The starting design is an antibody Fv, with a heavy chain (HC) and a light chain (LC), modelled against bacterial D-ribose pyranase. Every structure here is predicted, and every statement about binding is computed from those structures rather than measured.

Target sequence: MKKDGILNTNLISEVAAIGHTQYLVIGDAGLPIPKGVNVLDISLTKGVPGFMQVLEAVNEELVSEAYILAEEIKEGNRELETQVHELLKEQPVTYVPHEEFKKLTEEAQVIVRTGETSSFANIILVAGVNF

Starting design: VH: EVQLVQSGAEVKKPGSSVKVSCKASGYTFSKFSISWVRQAPGQGLEWMGEIDPKDDTTYYAQKFQGRVTITADESTSTAYMELSSLRSEDTAVYYCARRSKLSSAALGYWGQGTLVTVSS VL: NFMLTQPHSVSESPGKTVTISCTRSSGSVILHGIQWYQQRPGSAPTTVIYRNTERPSGVPDRFSGSIDSSSNSASLTISGLKTEDEADYYCQSYDNKLNIIVFGGGTKLTVL

Modelled complex:
Amino acid sequence: MKKDGILNTNLISEVAAIGHTQYLVIGDAGLPIPKGVNVLDISLTKGVPGFMQVLEAVNEELVSEAYILAEEIKEGNRELETQVHELLKEQPVTYVPHEEFKKLTEEAQVIVRTGETSSFANIILVAGVNF
Amino acid sequence: EVQLVQSGAEVKKPGSSVKVSCKASGYTFSKFSISWVRQAPGQGLEWMGEIDPKDDTTYYAQKFQGRVTITADESTSTAYMELSSLRSEDTAVYYCARRSKLSSAALGYWGQGTLVTVSS
Amino acid sequence: NFMLTQPHSVSESPGKTVTISCTRSSGSVILHGIQWYQQRPGSAPTTVIYRNTERPSGVPDRFSGSIDSSSNSASLTISGLKTEDEADYYCQSYDNKLNIIVFGGGTKLTVL
């Protein structure tokens, strides 16, 4: 069955507003939100929406050219890391310590907060050019 | 293949203006921004500004704000850079450059350069 | 705004390895990736590295890029130096909040 795309109008609007070289963050329920950064909180309940559900939906609509993950995902959430790599596989990835990851989110155009409860379920997407 | 072909060398007097053209071919002109970069003799590269031809949005380096005007004509696939109130230190080679498909932050294609000499 | 700082010149013998540094004064090189350009005398610049570590098609693999996040710097490394590598090298980065492009001051590589 084919997806119908993103239905949440605020998420559609934020994805459409991302220019090339700008950053979109998708974060778990626990990711701290920096002061002054545009936040779209779409969490409903524990685990809803899941991180991968949101990432898959955004990936259908946003052209990205690179992504960033916390180093800690490698040990703390290997299953999710594998799913991210499978989804974004020809794109270059950069790993940073989670403390550095949190500092980088200060520069995001938008942070999309999910209901995801698993550890280190956070990504920075670097927007590319849509051809 | 992507090509950027610039207008020929110019000799100008102080206080005048120069307008350099950059004709693009080999791609859809409106899909990529065009930057202008200059290089004075023996000096480094200096970004001047850019235009997104899709909507004519422009950005200028602070140093050139008020003296530089960058425009685009989609019907001819040509970008222009006009620099006014010329001084001798504006003597430089002026390049146009297009953003890269591989990395949107990079300048992937460059024109051949246009020498502008400002002398009395 | 930010600056990119490069050494003014470097030199090394053919066959050896040289590294050219580029320090970004603010904003992480992880997000604001560093591009490297080679400019031979009388020619327009050409890209040798983009997004810190990526090599365009046609650029020899003896050109490589790296970053050091603790010093917020990038490096261009050229191994197996050839006399044709003698050129000026510029690093470049983008500020997506101000929509500006910044070049480093350039590094003259001499191969002796």

Numbering is sequential along each chain. Binder residues carry HC or LC, and residues without a prefix belong to the target.

On the heavy side, HC Phe32 and HC Lys101 rest on the target's terminal Phe131, while HC Ser104 touches His20 and hydrogen-bonds to Glu65. That glutamate also forms a salt bridge with LC Arg51. LC Ile30, LC Leu31 and LC His32 cover a patch made of Tyr23, Val96, Leu104 and Glu107, and LC Tyr94 and LC Asn96 meet Thr21. Each design is compared with the reference, the best so far, beginning with this one.

## Design 1

What does HC Phe32Leu + LC Gly33Phe do, when the phenylalanine in CDR-H1 lies against Phe131 and the glycine in CDR-L1 has no lasting contact?

The pair is predicted to strengthen binding greatly and becomes the reference. HC Leu32 touches Val129 and Phe131, and LC Phe33 covers Ala66 and Val126. LC Arg51 and LC Glu54 reach Pro92, while LC His32 loses its hold on Tyr23. Burying more nonpolar surface probably helps, though this design cannot divide the credit.

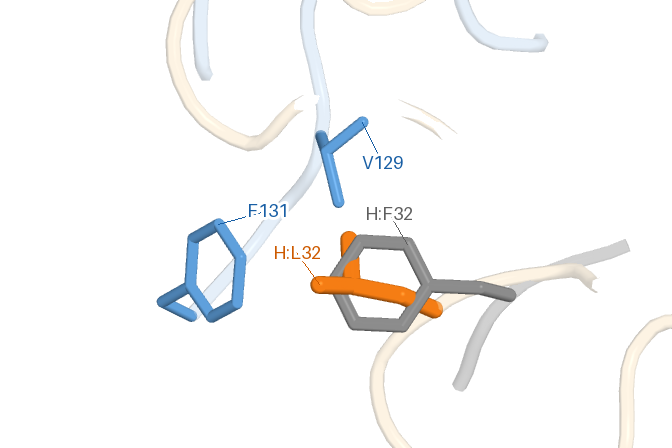
HC Phe32Leu beside Val129 and Phe131, with the old side chain gray, the new one orange and target residues blue. These views use one predicted model apiece and draw its polar contacts as dashes; the discussion ignores those that don't recur across predictions.

## Design 2

HC Leu102, in CDR-H3, makes no consistent contact with the target. How does HC Leu102Gln fare?

Predicted affinity is about the same, so the reference stays. The glutamine only grazes Glu65, which suggests that neither side chain contributes much.

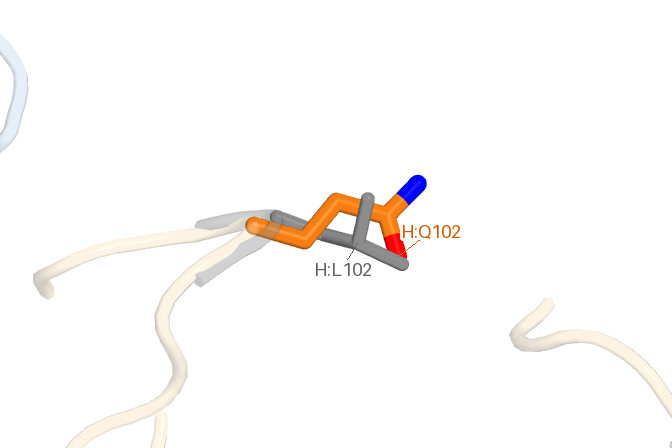
HC Leu102Gln, with no target residue near enough to draw.

## Design 3

LC Glu54, in CDR-L2, leans on Pro92. What follows from LC Glu54Phe?

Binding is expected to change little, and the mutation is left behind. The ring also leans on Pro92. HC Arg99 gains a hydrogen bond to His20 while LC Phe33 loses Ala66, changes that may offset each other.

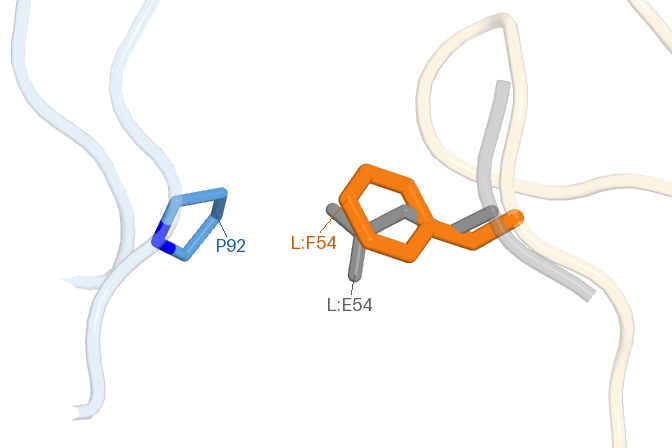
LC Glu54Phe next to Pro92.

## Design 4

In CDR-H3, HC Lys101 touches Phe131, and HC Ser104 touches His20 and bonds to Glu65 through backbone and side chain. What about HC Lys101Tyr + HC Ser104Thr?

Together they are expected to reduce affinity, and neither is kept. Those contacts survive and the threonine adds Gly128 and Val129, but HC Leu32 loses Phe131. The larger residues may crowd this corner, and either could be responsible.

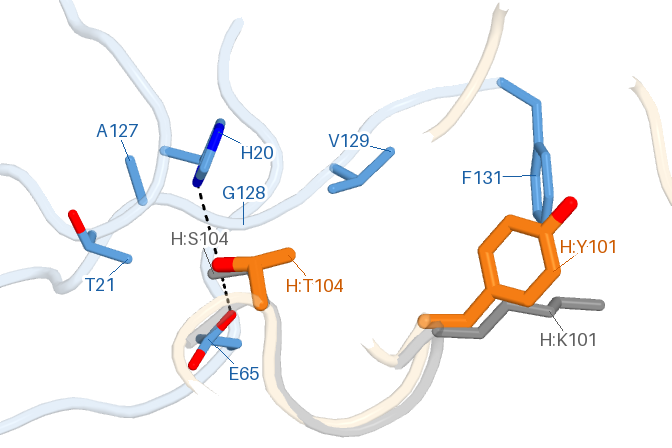
HC Lys101Tyr + HC Ser104Thr among His20, Glu65, Gly128, Val129 and Phe131.

## Design 5

LC Leu31 nestles against Tyr23, Leu104 and Glu107, with a backbone hydrogen bond to Tyr23. What happens with LC Leu31Ala?

This mutation is predicted to weaken binding sharply. Alanine retains the backbone bond and Leu104 but no longer presses on Tyr23 or Glu107. Despite some gains elsewhere, LC Ile30 loses Leu104 and LC Phe33 loses Val126. The leucine, which stays, probably fills a hollow and helps seat the whole loop.

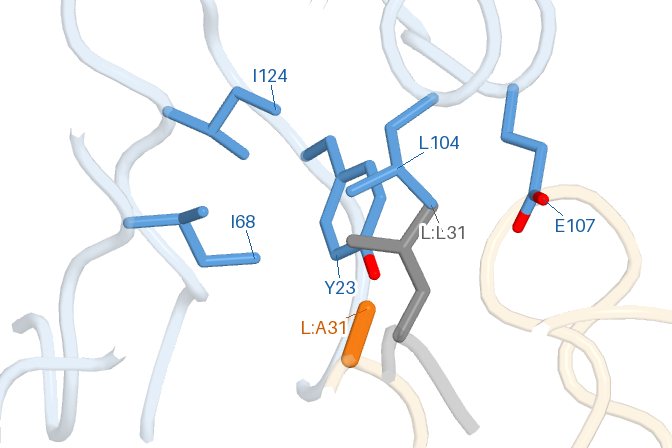
LC Leu31Ala with Tyr23, Ile68, Leu104, Glu107 and Ile124.

## Design 6

In the reference, LC His32 only brushes Tyr23 and Glu107. How does LC His32Trp compare?

Weaker binding is predicted, so histidine remains. Tryptophan does lie against Glu107, and the contacts do not explain the decline. A large, mostly nonpolar ring may be a poor neighbour for a carboxylate.

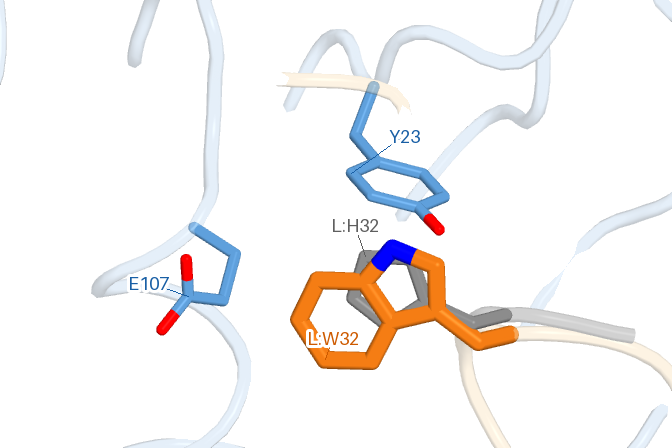
LC His32Trp near Tyr23 and Glu107.

## Design 7

LC Phe33 covers Ala66 and Val126, both on target strands. What is the effect of LC Phe33Pro?

It is expected to reduce affinity greatly and is set aside. Proline makes no stable contact, and LC Asn96 loses a hydrogen bond to Tyr23, although LC Arg51 now touches Ala66. Uncovering the nonpolar patch is the likely cost, and proline may also strain the backbone.

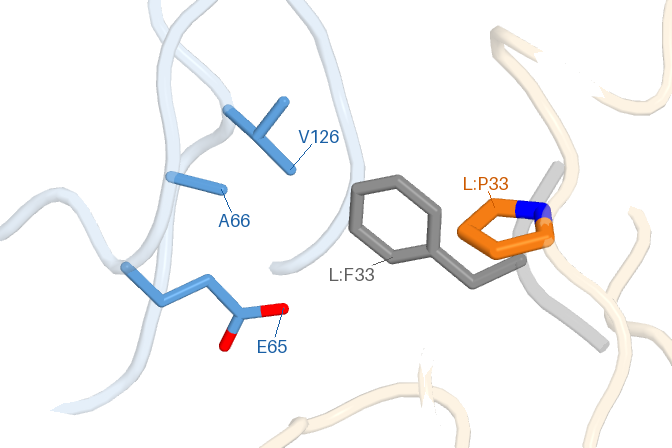
LC Phe33Pro with Glu65, Ala66 and Val126.

## Design 8

HC Ala105, in CDR-H3, sits just within reach of Thr21. What comes of HC Ala105Ser?

Serine is expected to enhance affinity, and this design becomes the reference. Contact with Thr21 is still marginal, but nearby HC Ser103 gains a hydrogen bond to Glu65. The benefit may therefore be indirect, arising from how the loop settles.

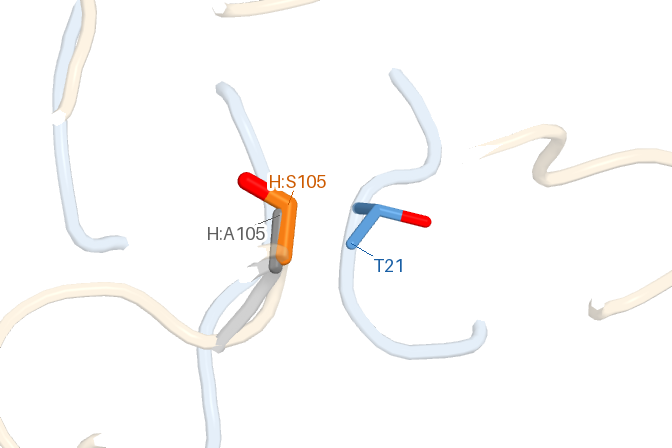
HC Ala105Ser beside Thr21.

## Design 9

LC Asn96, in CDR-L3, touches Thr21 and hydrogen-bonds to its backbone and to Tyr23. Where does LC Asn96Ser lead?

The change is predicted to weaken binding and is dropped. Serine still touches Thr21 but makes neither bond, and LC His32 loses a hydrogen bond to Glu107. An amide can donate and accept at separate atoms, a bridge that the shorter serine apparently cannot reproduce.

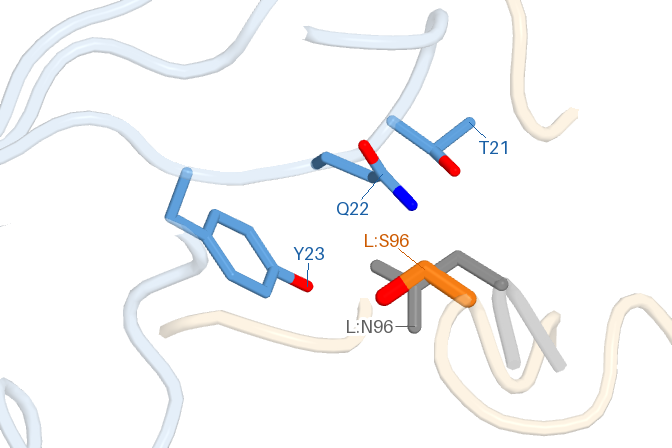
LC Asn96Ser with Thr21, Gln22 and Tyr23.

## Design 10

HC Ser104 lies against His20 and Val129, and both its backbone and its hydroxyl bond to Glu65. What does HC Ser104Ala do?

It is predicted to strengthen binding and joins the reference. Alanine keeps the backbone bond and touches His20 and Gly128, while LC Glu54 slips off Pro92. A hydroxyl must shed water to enter an interface, and here its hydrogen bond may not have repaid that cost.

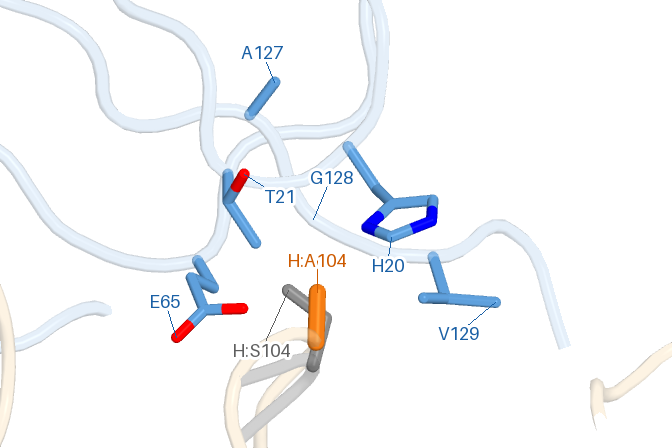
HC Ser104Ala among His20, Glu65, Gly128 and Val129.

## Design 11

LC Arg51, in CDR-L2, rests on Glu65 and Pro92 and forms a salt bridge with the glutamate. How does LC Arg51Lys turn out?

Lysine is expected to reduce affinity, so arginine stays. The new side chain touches both residues, but a hydrogen bond to the Glu65 backbone replaces the salt bridge. Arginine's reach and forked tip seem to matter beyond its charge.

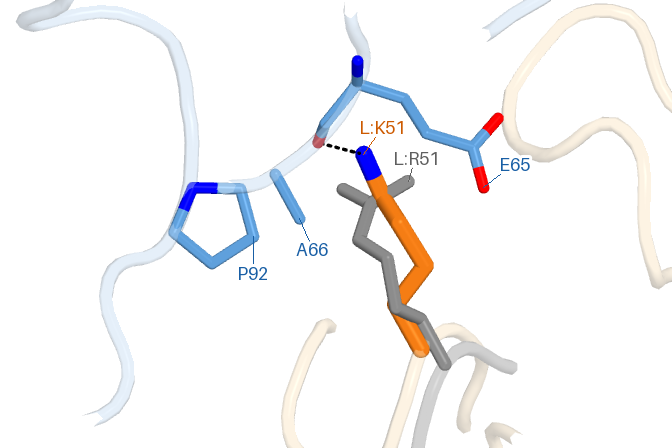
LC Arg51Lys with Glu65, Ala66 and Pro92.

## Design 12

HC Lys101 lies along Phe131. What results from HC Lys101Asn?

Predicted binding holds roughly level, and the reference is unchanged. Asparagine also meets Phe131, while LC Arg51 fits less closely against Glu65. A positive charge appears unnecessary at HC position 101.

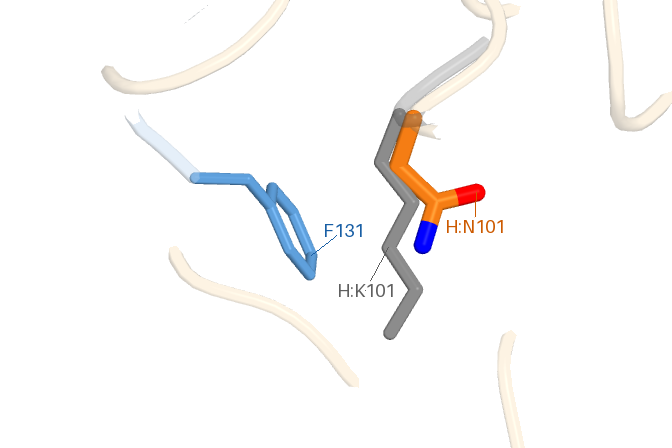
HC Lys101Asn next to Phe131.

## Design 13

With the ring of LC Phe33 still over Ala66 and Val126, what does LC Phe33Asn bring?

A large loss of affinity is expected, and phenylalanine is retained. The model cannot place this binder with confidence, so no new contacts can be described. A small polar amide is presumably a poor cover for two nonpolar side chains, in keeping with the proline result.

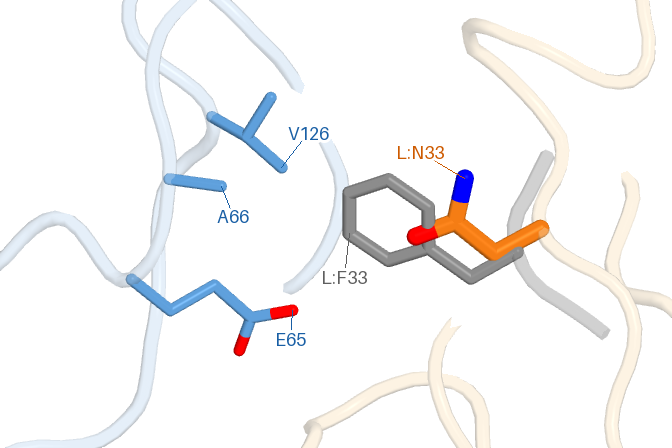
LC Phe33Asn with Glu65, Ala66 and Val126.

## Design 14

LC Ile30 contacts Val96 and Leu104, and LC Tyr94, in CDR-L3, contacts Thr21. How does LC Ile30Leu + LC Tyr94His fare?

The combination is predicted to weaken binding markedly and is discarded. Leucine keeps both partners, and histidine touches Thr21 and adds a hydrogen bond to it. Among other rearrangements, LC His32 stops pressing on Glu107. These contacts hardly explain so large a drop, and neither mutation can be singled out.

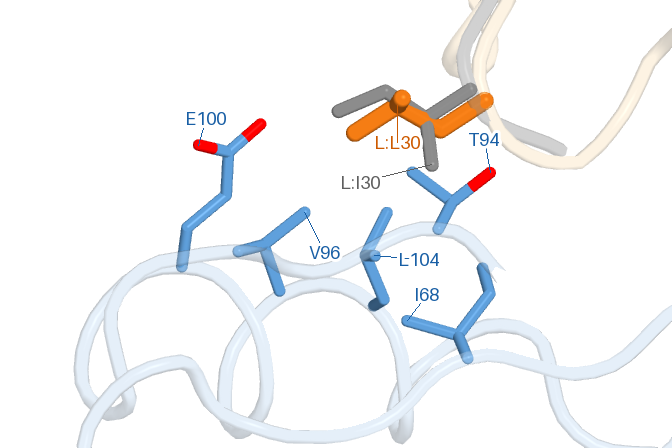
LC Ile30Leu with Ile68, Thr94, Val96, Glu100 and Leu104.

## Design 15

HC Ser103 hydrogen-bonds to Glu65. What happens with HC Ser103Glu?

Much weaker binding is predicted, so serine stays. The new carboxylate sits close to that of Glu65, and HC Ala104 loses Gly128. Repulsion between the two negative charges, in place of a hydrogen bond, is the likely cause.

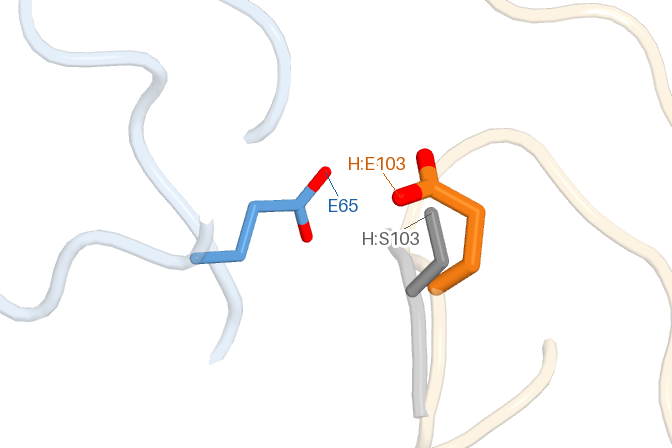
HC Ser103Glu beside Glu65.

## Design 16

LC Leu31 touches Tyr23, Leu104 and Glu107, while LC Asn96 bonds to Tyr23 and the Thr21 backbone. What follows from LC Leu31Phe + LC Asn96Gln?

The pair is expected to reduce affinity severely and is not carried forward. Phenylalanine keeps the backbone bond to Tyr23 but lies on Ile68, Thr94, Val96 and Leu104. Glutamine holds the Thr21 bond and merely touches Tyr23. The binder shifts, gaining HC contacts with His20 and Gln22 while LC Ile30 loses both its partners. One or both larger residues probably fail to fit the earlier pose.

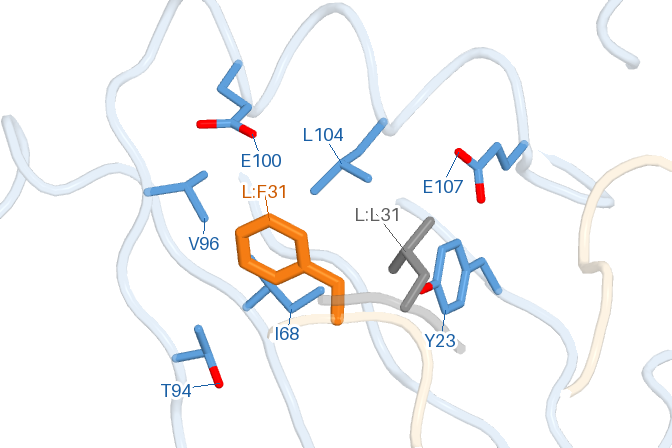
LC Leu31Phe among Tyr23, Ile68, Thr94, Val96, Leu104 and Glu107.

## Design 17

HC Ser105 makes only glancing contact with Thr21. What is the effect of HC Ser105Tyr?

Tyrosine is predicted to weaken binding greatly, and the reference stands. It touches Thr21, Glu65 and Val126 and hydrogen-bonds to Tyr23 and the Thr21 backbone. However, HC Ala104 loses Gly128 and LC Arg51 no longer rests against Glu65. The ring may act as a wedge, making its own contacts at its neighbours' expense.

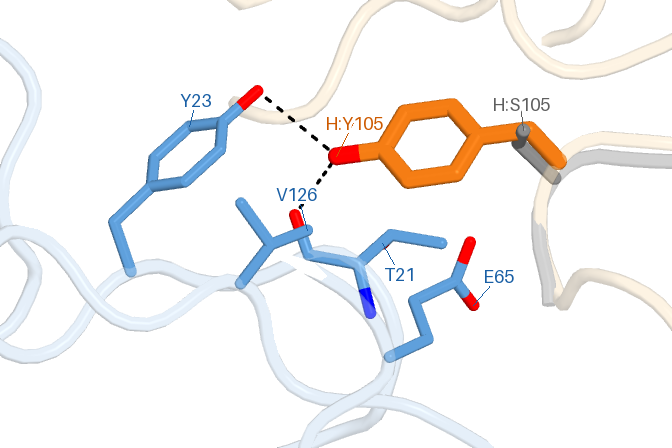
HC Ser105Tyr with Thr21, Tyr23, Glu65 and Val126.

## What the predictions favor

Design 10 is the best overall, with far stronger predicted binding than the start and a confidently modelled interface. It carries HC Phe32Leu + HC Ser104Ala + HC Ala105Ser + LC Gly33Phe.

Final design: VH: EVQLVQSGAEVKKPGSSVKVSCKASGYTFSKLSISWVRQAPGQGLEWMGEIDPKDDTTYYAQKFQGRVTITADESTSTAYMELSSLRSEDTAVYYCARRSKLSASALGYWGQGTLVTVSS VL: NFMLTQPHSVSESPGKTVTISCTRSSGSVILHFIQWYQQRPGSAPTTVIYRNTERPSGVPDRFSGSIDSSSNSASLTISGLKTEDEADYYCQSYDNKLNIIVFGGGTKLTVL

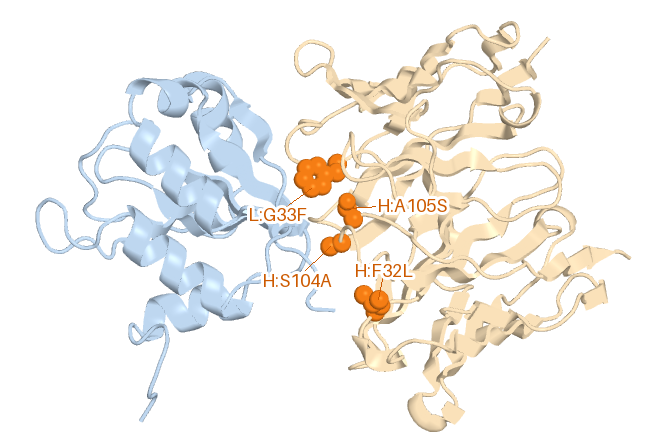
The final complex, with the target pale blue, the binder pale orange and side chains that differ from the start as orange spheres.

The predictions favor fitted nonpolar side chains in CDR-L1: LC Phe33 over Ala66 and Val126, and LC Leu31 against Tyr23 and Leu104, flanked by LC Ile30. They also favor precise polar partners. Glu65 takes a salt bridge from LC Arg51 and hydrogen bonds from HC Ser103 and the HC Ala104 backbone. LC Asn96 links Thr21 and Tyr23, and LC His32 pairs with Glu107.

Small residues do best at HC positions 104 and 105, alanine and serine respectively. HC positions 101 and 102 and LC position 54 tolerate the single mutations tried, without gain.

The predictions argue against a negative charge beside Glu65, against shrinking LC Leu31 or LC Phe33, against shortening LC Arg51 or LC Asn96, and against bulky rings at HC position 105 or LC position 32, even when those rings add contacts.